# Changing a Minibinder for a Receiver Domain, Mutant by Mutant

The target is a response regulator receiver domain-containing protein from Belliella.

Target sequence: MVAIDILLVEDNSSDAELSLRAIKKYDSGLQVLHLEDGEKVLHFIKNSKDKYNINSLKLIILDLKIPKINGLEVLAFIKESSQFKNTPIVMLTSSMEEKDIEAAFKKGVNSYLVKPMIYEEYTKMMHEMLQYWIDYYHNSQQDE

Starting binder sequence: MIEEYIKLFARTLRLAKKVIKILKERIKENPDQKPLVEGSMAFQLWQFSYELRRIGKKIKEEIKKQ

Predicted structure:
Amino acid sequence: MVAIDILLVEDNSSDAELSLRAIKKYDSGLQVLHLEDGEKVLHFIKNSKDKYNINSLKLIILDLKIPKINGLEVLAFIKESSQFKNTPIVMLTSSMEEKDIEAAFKKGVNSYLVKPMIYEEYTKMMHEMLQYWIDYYHNSQQDE
Amino acid sequence: MIEEYIKLFARTLRLAKKVIKILKERIKENPDQKPLVEGSMAFQLWQFSYELRRIGKKIKEEIKKQ
């Protein structure tokens, strides 16, 4: 089975490349599964135990505006899953709309980050988020 | 320009209050997820605090121009 640390859900190839580069620069050992639409995410959730070691999944990074099944719908589906209810979910999106932020938190998102326009700010934001959710939070839950 | 930054500061505070209220309700509704949701509060408060300080710095810079 393939071990996955991060699920990245992003349809925009330029933004996906920025995120993948930032993750690799932070820790090249992190294994990332990149999916480009909501139907692929639902398929992953339904079939993950057959193909992936889901016990290794530490973080889901989810864009709000993705094709087919949008990010809020995907979020709701993930949070209904017993397998992923304790997996941190970060919304990473261009939307600054208060209604979108409120809806995401009501549906169970753990962080809402607005994509910076500048590459250096994007990378810094990604690294701070990864440091918190991957290194600090995840390790505190395995403090045994 | 100062007035616009003051409005942005106030909007950010209002949004922060709304998000924290939602997270408190999630803990009440799902107590078994308390560590995860408290983790959300900690990170999101840090994000709001950082943004508020950035806006305050912009106001200070605008005052110096006057």

Nothing here was measured in the laboratory: the structures and the binding outcomes alike are computational predictions.

## K18->Q, Q33->D and P35->R

The first mutant carried three changes to the starting binder, which served as the current lead. K18, on the binder's first helix, formed salt bridges with the target's E98 and E102. Q33, in the loop between the helices, hydrogen-bonded to the backbone of the target's K85. P35, at the start of the second helix, only grazed the target's Y137 and Q141.

K18->Q, Q33->D and P35->R together yielded a binder predicted to grip the target less firmly than the current lead, which therefore stayed in place. Q18 still lay against E102, but both salt bridges were gone, and D33 made only slight contact with the target's N86. R35 did gain ground, packing on Y137 and Q141 and hydrogen-bonding to the backbone of S140. A likely reason for the loss is that neutral glutamine cannot pair with the target's acids as lysine does.

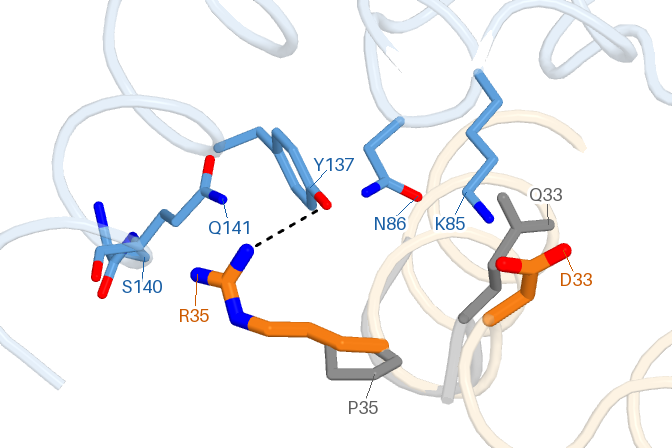
The changes P35->R and Q33->D beside the target's K85, N86, Y137, S140 and Q141, with old side chains in gray, new ones in orange and target residues in blue. Here and below, any dashes link polar atoms that lie close in one sampled model; only those that persist from model to model count as bonds in the text.

## V19->M, I22->R and Q33->W

The next mutant returned to the starting binder and changed two residues of helix 1 and one in the loop. V19 packed on the target's F105, I22 lay across E102, F105 and K106, and Q33 held the backbone of K85.

It seemed that the V19->M, I22->R and Q33->W variant would bind the target far less strongly than the current lead, by prediction, so the lead was kept. The model could not place this mutant reliably, so its new contacts cannot be read. One plausible factor is that R22 put a positive charge where a greasy side chain had sat beside the target's own K106.

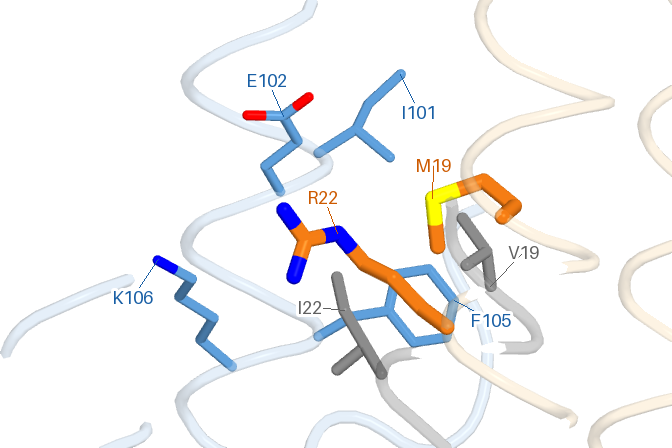
The changes I22->R and V19->M near the target's I101, E102, F105 and K106.

## R11->V and F43->S

R11, near the start of the binder's first helix, paired with the target's E98 and hydrogen-bonded to the backbone of M96. F43, in the middle of helix 2, packed on the target's S111, L113, M129 and Y132. This mutant replaced both.

Relative to the current lead, R11->V and F43->S made the binder a poorer predicted binder of the target, and the lead did not change. V11 had no lasting contact with the target. S43 hydrogen-bonded to S111 and touched Y132 and W133, but no longer reached L113 or M129. The loss may reflect valine's lack of charge opposite E98, though the small serine was changed at the same time and the two cannot be separated.

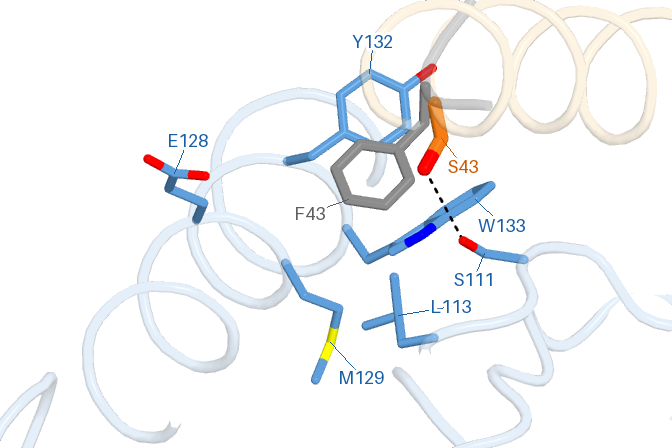
The change F43->S among the target's S111, L113, E128, M129, Y132 and W133.

## Q47->V and R54->Q

Both changes here fell on helix 2. Q47 packed on the target's L113, while R54, further along, had no steady contact with the target.

With Q47->V and R54->Q, the predicted hold of the binder on the target tightened. This mutant became the current lead, so V47 and Q54 were carried forward. V47 rested on L113 just as the glutamine had, and Q54 still touched nothing. Valine is nonpolar, and that probably suits a leucine neighbor better, but the pair was never split, so R54->Q may have contributed too.

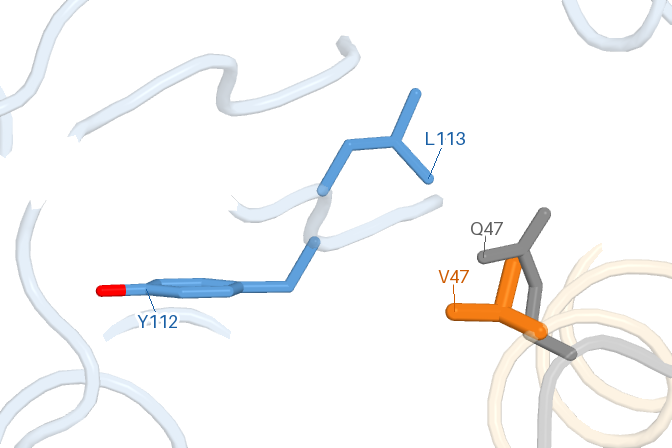
The change Q47->V beside the target's Y112 and L113.

## V19->I, I22->V and L36->F

Three greasy residues were exchanged for other greasy ones. In the new lead, V19 packed on the target's F105 and I22 on E102, F105 and K106. L36, early in helix 2, filled a pocket lined by N86, P88, N110, W133 and Y137.

V19->I, I22->V and L36->F yielded a binder predicted to grip the target much less firmly than the current lead, which held its place. Yet the contacts looked ample. I19 reached I101 and E102 as well as F105. V22 kept F105 and K106 but lost E102. F36 exchanged W133 for T87 and held its other neighbors, and the binder's Y50 newly touched M125. These contacts do not explain so large a drop.

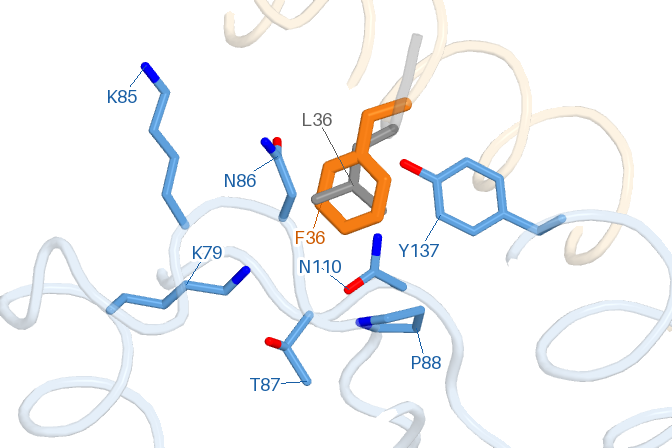
The change L36->F near the target's K79, K85, N86, T87, P88, N110 and Y137.

## R11->Q and I22->R

This mutant took two residues of helix 1 together: R11, with its salt bridge to the target's E98 and its hold on the M96 backbone, and I22, with its packing on E102, F105 and K106.

It seemed that the R11->Q and I22->R variant would bind the target less strongly than the current lead, again by prediction, and it was set aside. Q11 only brushed E98. R22 kept F105 but lost E102 and K106, while the binder's F43 picked up W133. Uncharged glutamine cannot form a salt bridge with E98, which probably accounts for part of the loss.

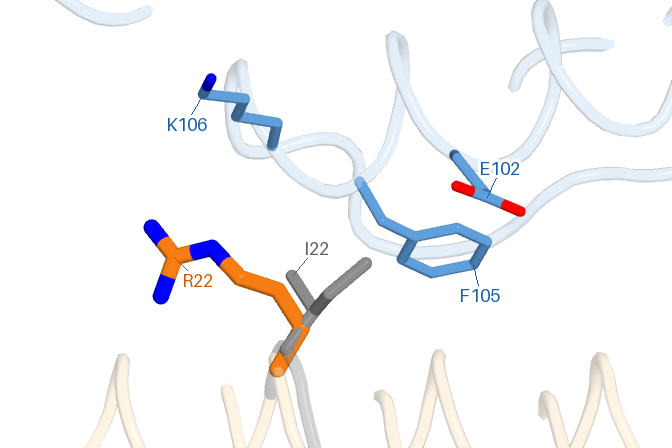
The change I22->R beside the target's E102, F105 and K106.

## L15->A, R26->Q and Q44->L

L15, on helix 1, packed on the target's E98 and I101. R26, near the end of that helix, hydrogen-bonded to the backbone of F105, G108 and V109 and lay against G108, despite the like charge of K79 nearby. Q44, on helix 2, packed on F105 and held the backbone of Y112.

Relative to the current lead, L15->A, R26->Q and Q44->L made the binder a far poorer predicted binder of the target, and none of the three was kept. A15 and L44 had no steady contact, and Q26 held only the backbone of K106. F43 shifted toward L113 and W133, but R11 lost its bond to M96. The likeliest reading is that alanine is too small to fill leucine's place, with the other two changes adding losses of their own.

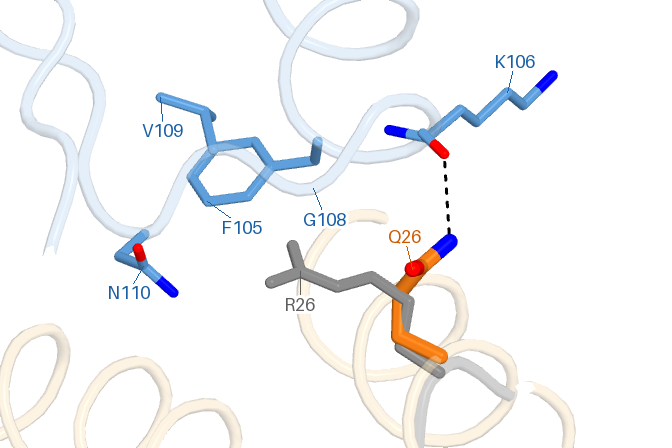
The change R26->Q near the target's F105, K106, G108, V109 and N110.

## V19->N, Q33->V and G39->H

In the current lead, V19 packed on the target's F105, and Q33 hydrogen-bonded to both N86 and the backbone of K85. G39, on helix 2, had no side chain to offer, but its backbone hydrogen-bonded to the target's Y132.

With V19->N, Q33->V and G39->H, the predicted hold of the binder on the target loosened, so the lead remained as it was. H39 was busy: it hydrogen-bonded to Y132 and packed on Y132, W133, Y136 and Y137. N19 stayed on F105, but V33 barely met K85, and L15 and I22 each lost a contact. Valine's side chain cannot hydrogen-bond, so the loss at position 33 may have outweighed the gain at 39.

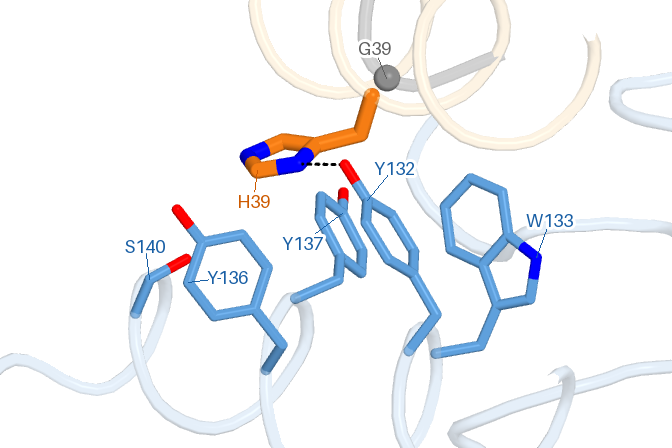
The change G39->H among the target's Y132, W133, Y136, Y137 and S140.

## L15->Y, L36->E and Q44->K

This mutant changed three contact residues: L15 on E98 and I101, L36 in its pocket of N86, P88, N110, W133 and Y137, and Q44 on F105 and the Y112 backbone.

L15->Y, L36->E and Q44->K yielded a binder predicted to grip the target much less firmly than the current lead, which was retained. No dependable arrangement at the interface came out of the modelling, so there are no new contacts to compare. An acid is a poor substitute for leucine beside proline and aromatic rings, which may be part of the answer.

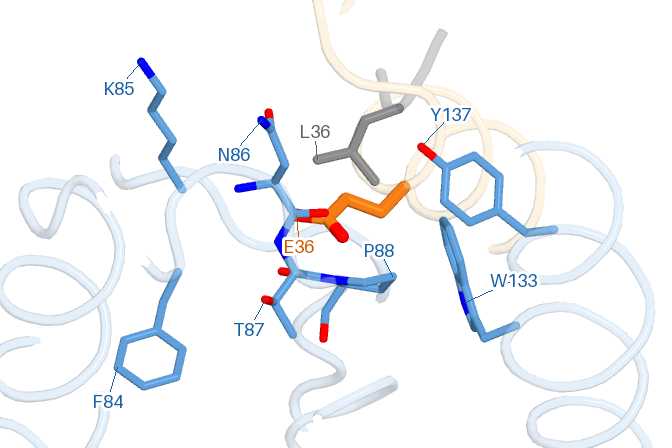
The change L36->E, laid onto the earlier design's pose, near the target's F84, K85, N86, T87, P88, W133 and Y137.

## L36->K and Q44->F

The same two helix 2 positions, 36 and 44, changed again, this time without L15. L36 still had its five target neighbors, and Q44 its packing on F105 and its bond to the Y112 backbone.

It seemed that the L36->K and Q44->F variant would bind the target far less strongly than the current lead, as computed, and the lead stood. Once more the model could not settle on a placement. Lysine, like glutamate, is charged where leucine was greasy, so a polarity mismatch at 36 is a reasonable guess, although the bulky F44 could also be at fault.

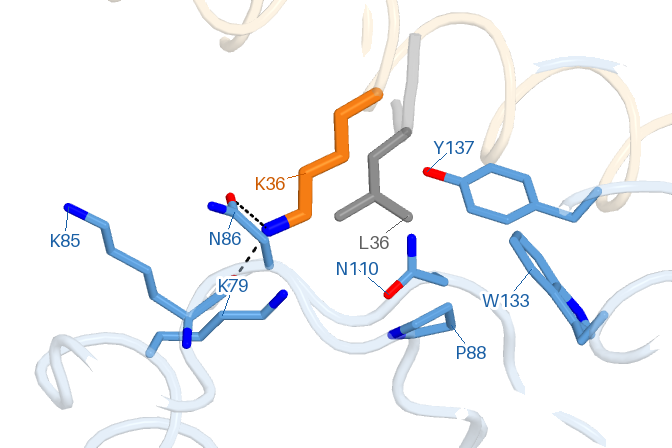
The change L36->K near the target's K79, K85, N86, P88, N110, W133 and Y137.

## V19->F and L36->V

Here one greasy residue grew and another shrank. V19 packed on the target's F105, and L36 on N86, P88, N110, W133 and Y137.

Relative to the current lead, V19->F and L36->V made the binder a far poorer predicted binder of the target, and neither change was adopted. F19 still packed on F105, but V36 kept only Y137 of its five neighbors. Elsewhere I22 lost E102, L23 lost F105 and Q33 lost the K85 backbone, while Q44 gained contact with S111. Valine is smaller than leucine, and that probably explains the emptier pocket.

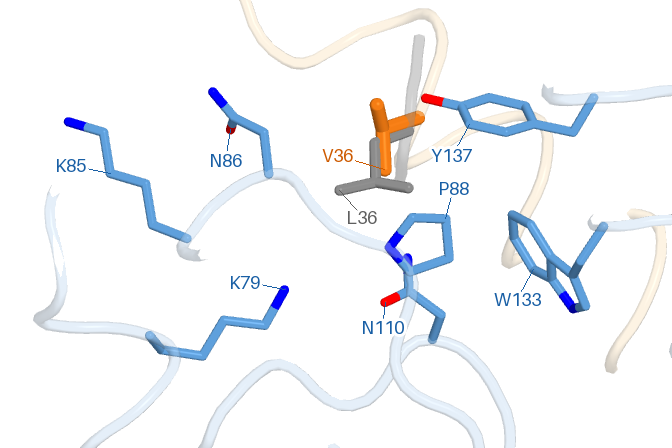
The change L36->V near the target's K79, K85, N86, P88, N110, W133 and Y137.

## L36->Q and G39->M

L36 changed once more, now alongside G39, whose backbone bonded to the target's Y132.

With L36->Q and G39->M, the predicted hold of the binder on the target was about unchanged. A tie did not displace the current lead. Q36 gave up most of the packing but hydrogen-bonded to Y137 and to the backbone of N86. M39 kept the backbone bond to Y132 and packed on Y132, Y136 and Y137, while Q33 lost its hydrogen bonds to K85 and N86. New polar and greasy contacts may have offset what was lost, with no way to tell which mattered more.

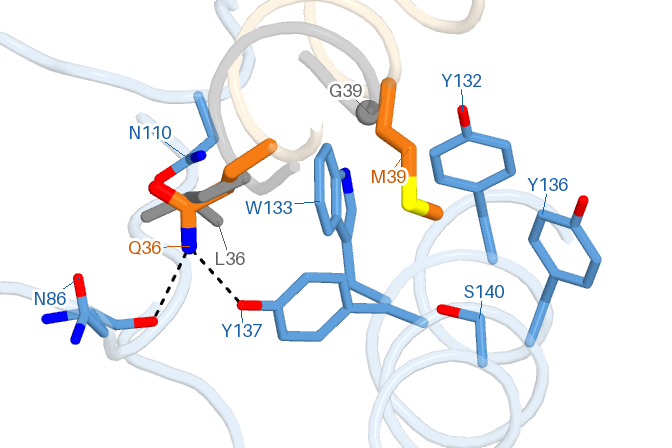
The changes L36->Q and G39->M among the target's N86, N110, Y132, W133, Y136, Y137 and S140.

## L36->A, G39->S and F43->P

Three positions along one face of helix 2 changed: L36 in its pocket, G39 beside Y132, and F43, which in the current lead packed on the target's S111, E128, M129 and Y132.

L36->A, G39->S and F43->P yielded a binder predicted to grip the target much less firmly than the current lead, which was not replaced. The predicted placement was too uncertain to read contacts from. Alanine and proline are both smaller than the residues they replaced, so lost bulk at 36 and 43 is a likely cause.

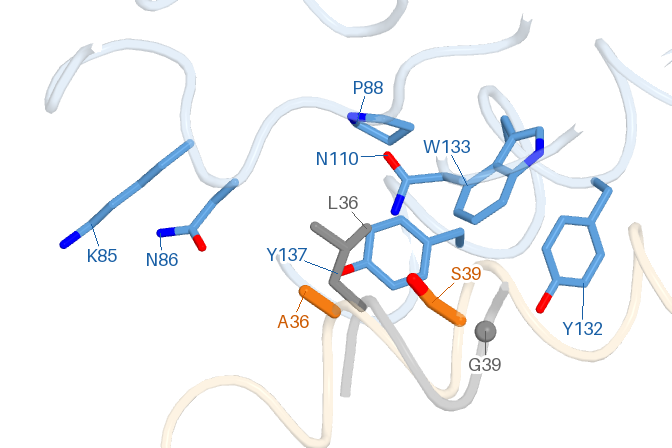
The changes L36->A and G39->S, laid onto the earlier design's pose, near the target's K85, N86, P88, N110, Y132, W133 and Y137.

## R11->A, R26->E and L36->K

This mutant altered both ends of helix 1 and the pocket residue of helix 2. R11 paired with the target's E98, R26 held the backbone of F105, G108 and V109, and L36 sat among its five neighbors.

It seemed that the R11->A, R26->E and L36->K variant would bind the target far less strongly than the current lead, on the computed evidence, so the lead carried on. The interface could not be modelled with confidence. Alanine cannot answer E98's charge, one probable loss among three changes that were not tested apart.

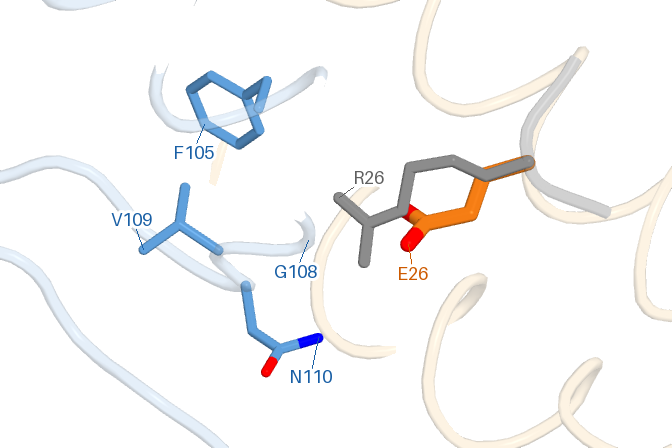
The change R26->E, laid onto the earlier design's pose, near the target's F105, G108, V109 and N110.

## L15->I, P35->H and G39->E

L15 packed on the target's E98 and I101, P35 barely met Y137 and Q141, and G39 offered only its backbone to Y132.

Relative to the current lead, L15->I, P35->H and G39->E made the binder a better predicted binder of the target. This mutant took over as the lead, adding I15, H35 and E39 to V47 and Q54. I15 kept both of leucine's contacts, and H35 hydrogen-bonded to Q141. E39 kept the backbone bond, added side-chain hydrogen bonds to Y132 and Y136, and packed on Y132, W133, Y136 and Y137. In exchange, L36 lost P88 and S40 lost the N110 backbone. The added polar contacts probably helped, but the three changes share the credit.

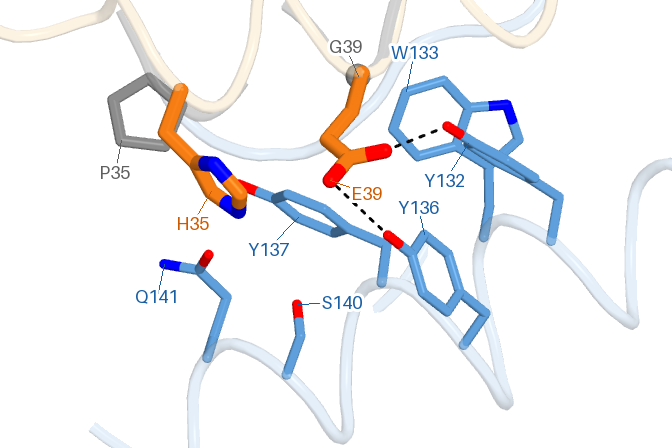
The changes G39->E and P35->H among the target's Y132, W133, Y136, Y137, S140 and Q141.

## L23->F, W46->Y and I63->L

L23, on helix 1, packed on the target's F105. W46, on helix 2, lay against E128, and I63, near the binder's far end, had no steady contact.

With L23->F, W46->Y and I63->L, the predicted hold of the binder on the target was about the same, and the lead was left alone. F23 still packed on F105, Y46 added a hydrogen bond to E128 while still packing on it, and S40 gained W133. L63 touched nothing. The replacements at 23 and 46 are also large and aromatic, which may be why so little changed.

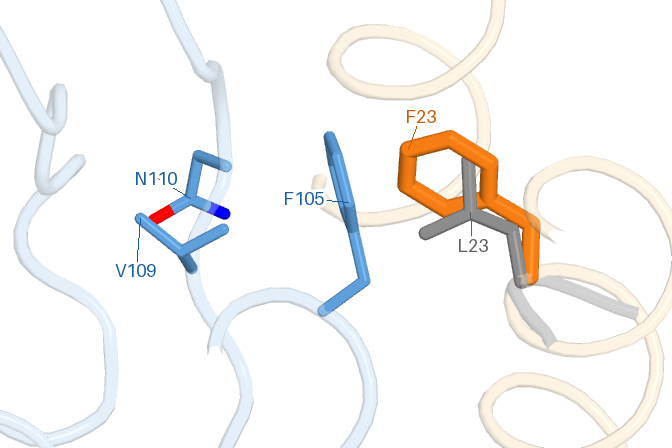
The change L23->F beside the target's F105, V109 and N110.

## I27->K, W46->Y and E51->Q

W46->Y appeared again, now with two changes at positions that had no steady contact with the target, I27 on helix 1 and E51 on helix 2.

I27->K, W46->Y and E51->Q yielded a binder predicted to grip the target about as firmly as the current lead, which was kept. Y46 again packed on E128 and hydrogen-bonded to it, K27 and Q51 stayed clear of the target, and H35 gained Y137. Changes away from the interface would be expected to matter little.

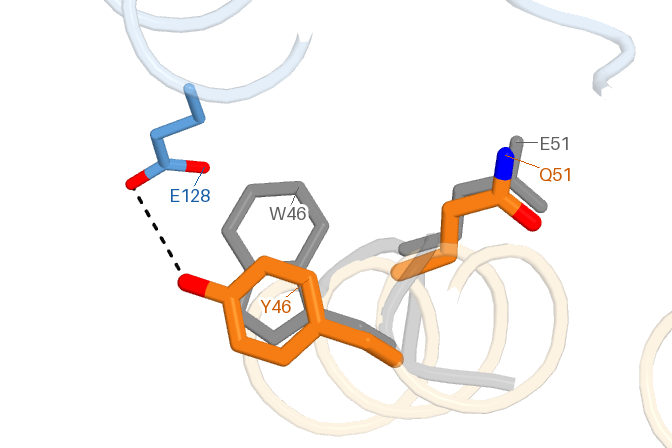
The changes W46->Y and E51->Q near the target's E128.

## The best design

The best design overall was the mutant with L15->I, P35->H and G39->E, built on the earlier Q47->V and R54->Q. It is predicted to bind better than the starting binder.

Final binder sequence: MIEEYIKLFARTLRIAKKVIKILKERIKENPDQKHLVEESMAFQLWVFSYELRQIGKKIKEEIKKQ

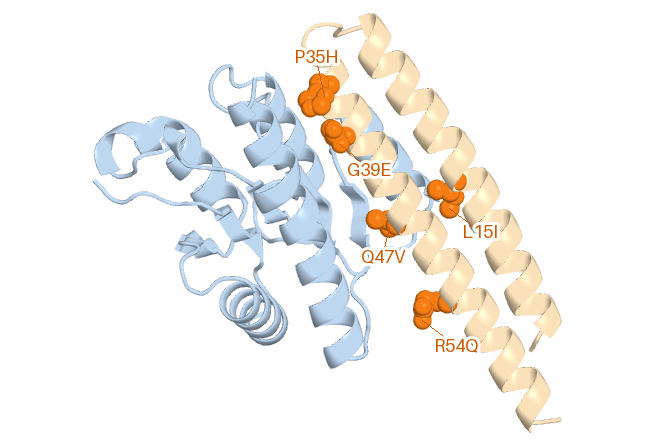
The whole final complex, with the target in pale blue, the binder in pale orange and the side chains that differ from the start as orange spheres.

## What this target wants from a binder

Every mutant combined at least two changes, so these lessons describe what the predictions favor, not proven effects of single residues.

On helix 1, they favor basic residues facing the target's acidic E98 and E102. K18 pairs with both, and its one replacement, glutamine, came in a weaker mutant. R11 lost ground in every mutant that replaced it, though in the final model it holds the M96 backbone rather than E98. R14 pairs with E98 but was never tested. R26, which grips the backbone around G108, is also best left alone.

Between those charges, the target's I101 and F105 call for greasy side chains. Leucine or isoleucine serves at 15. V19 and I22 are best kept, since every mutant that changed either fell, even when the replacement was also greasy. L23 tolerated phenylalanine.

On helix 2, position 36 favors leucine. Charged, smaller or bulkier replacements all came in much weaker mutants, and only glutamine, paired with G39->M, broke even. F43 likewise suits its surroundings of S111, M129 and Y132. Q44 is worth keeping for its bond to the Y112 backbone, and Q33 for its hold on K85 and N86, though the glutamine mutant at 36 lost those loop bonds without a predicted penalty.

Position 39 has room for a side chain beside the target's Y132 and Y136, and glutamate did best there, in company with other changes. Valine at 47 suits L113, and tryptophan or tyrosine works at 46 against E128.

The things to avoid are charge in the pocket around 36, loss of the basic residues facing E98 and E102, and the assumption that more contacts mean tighter predicted binding.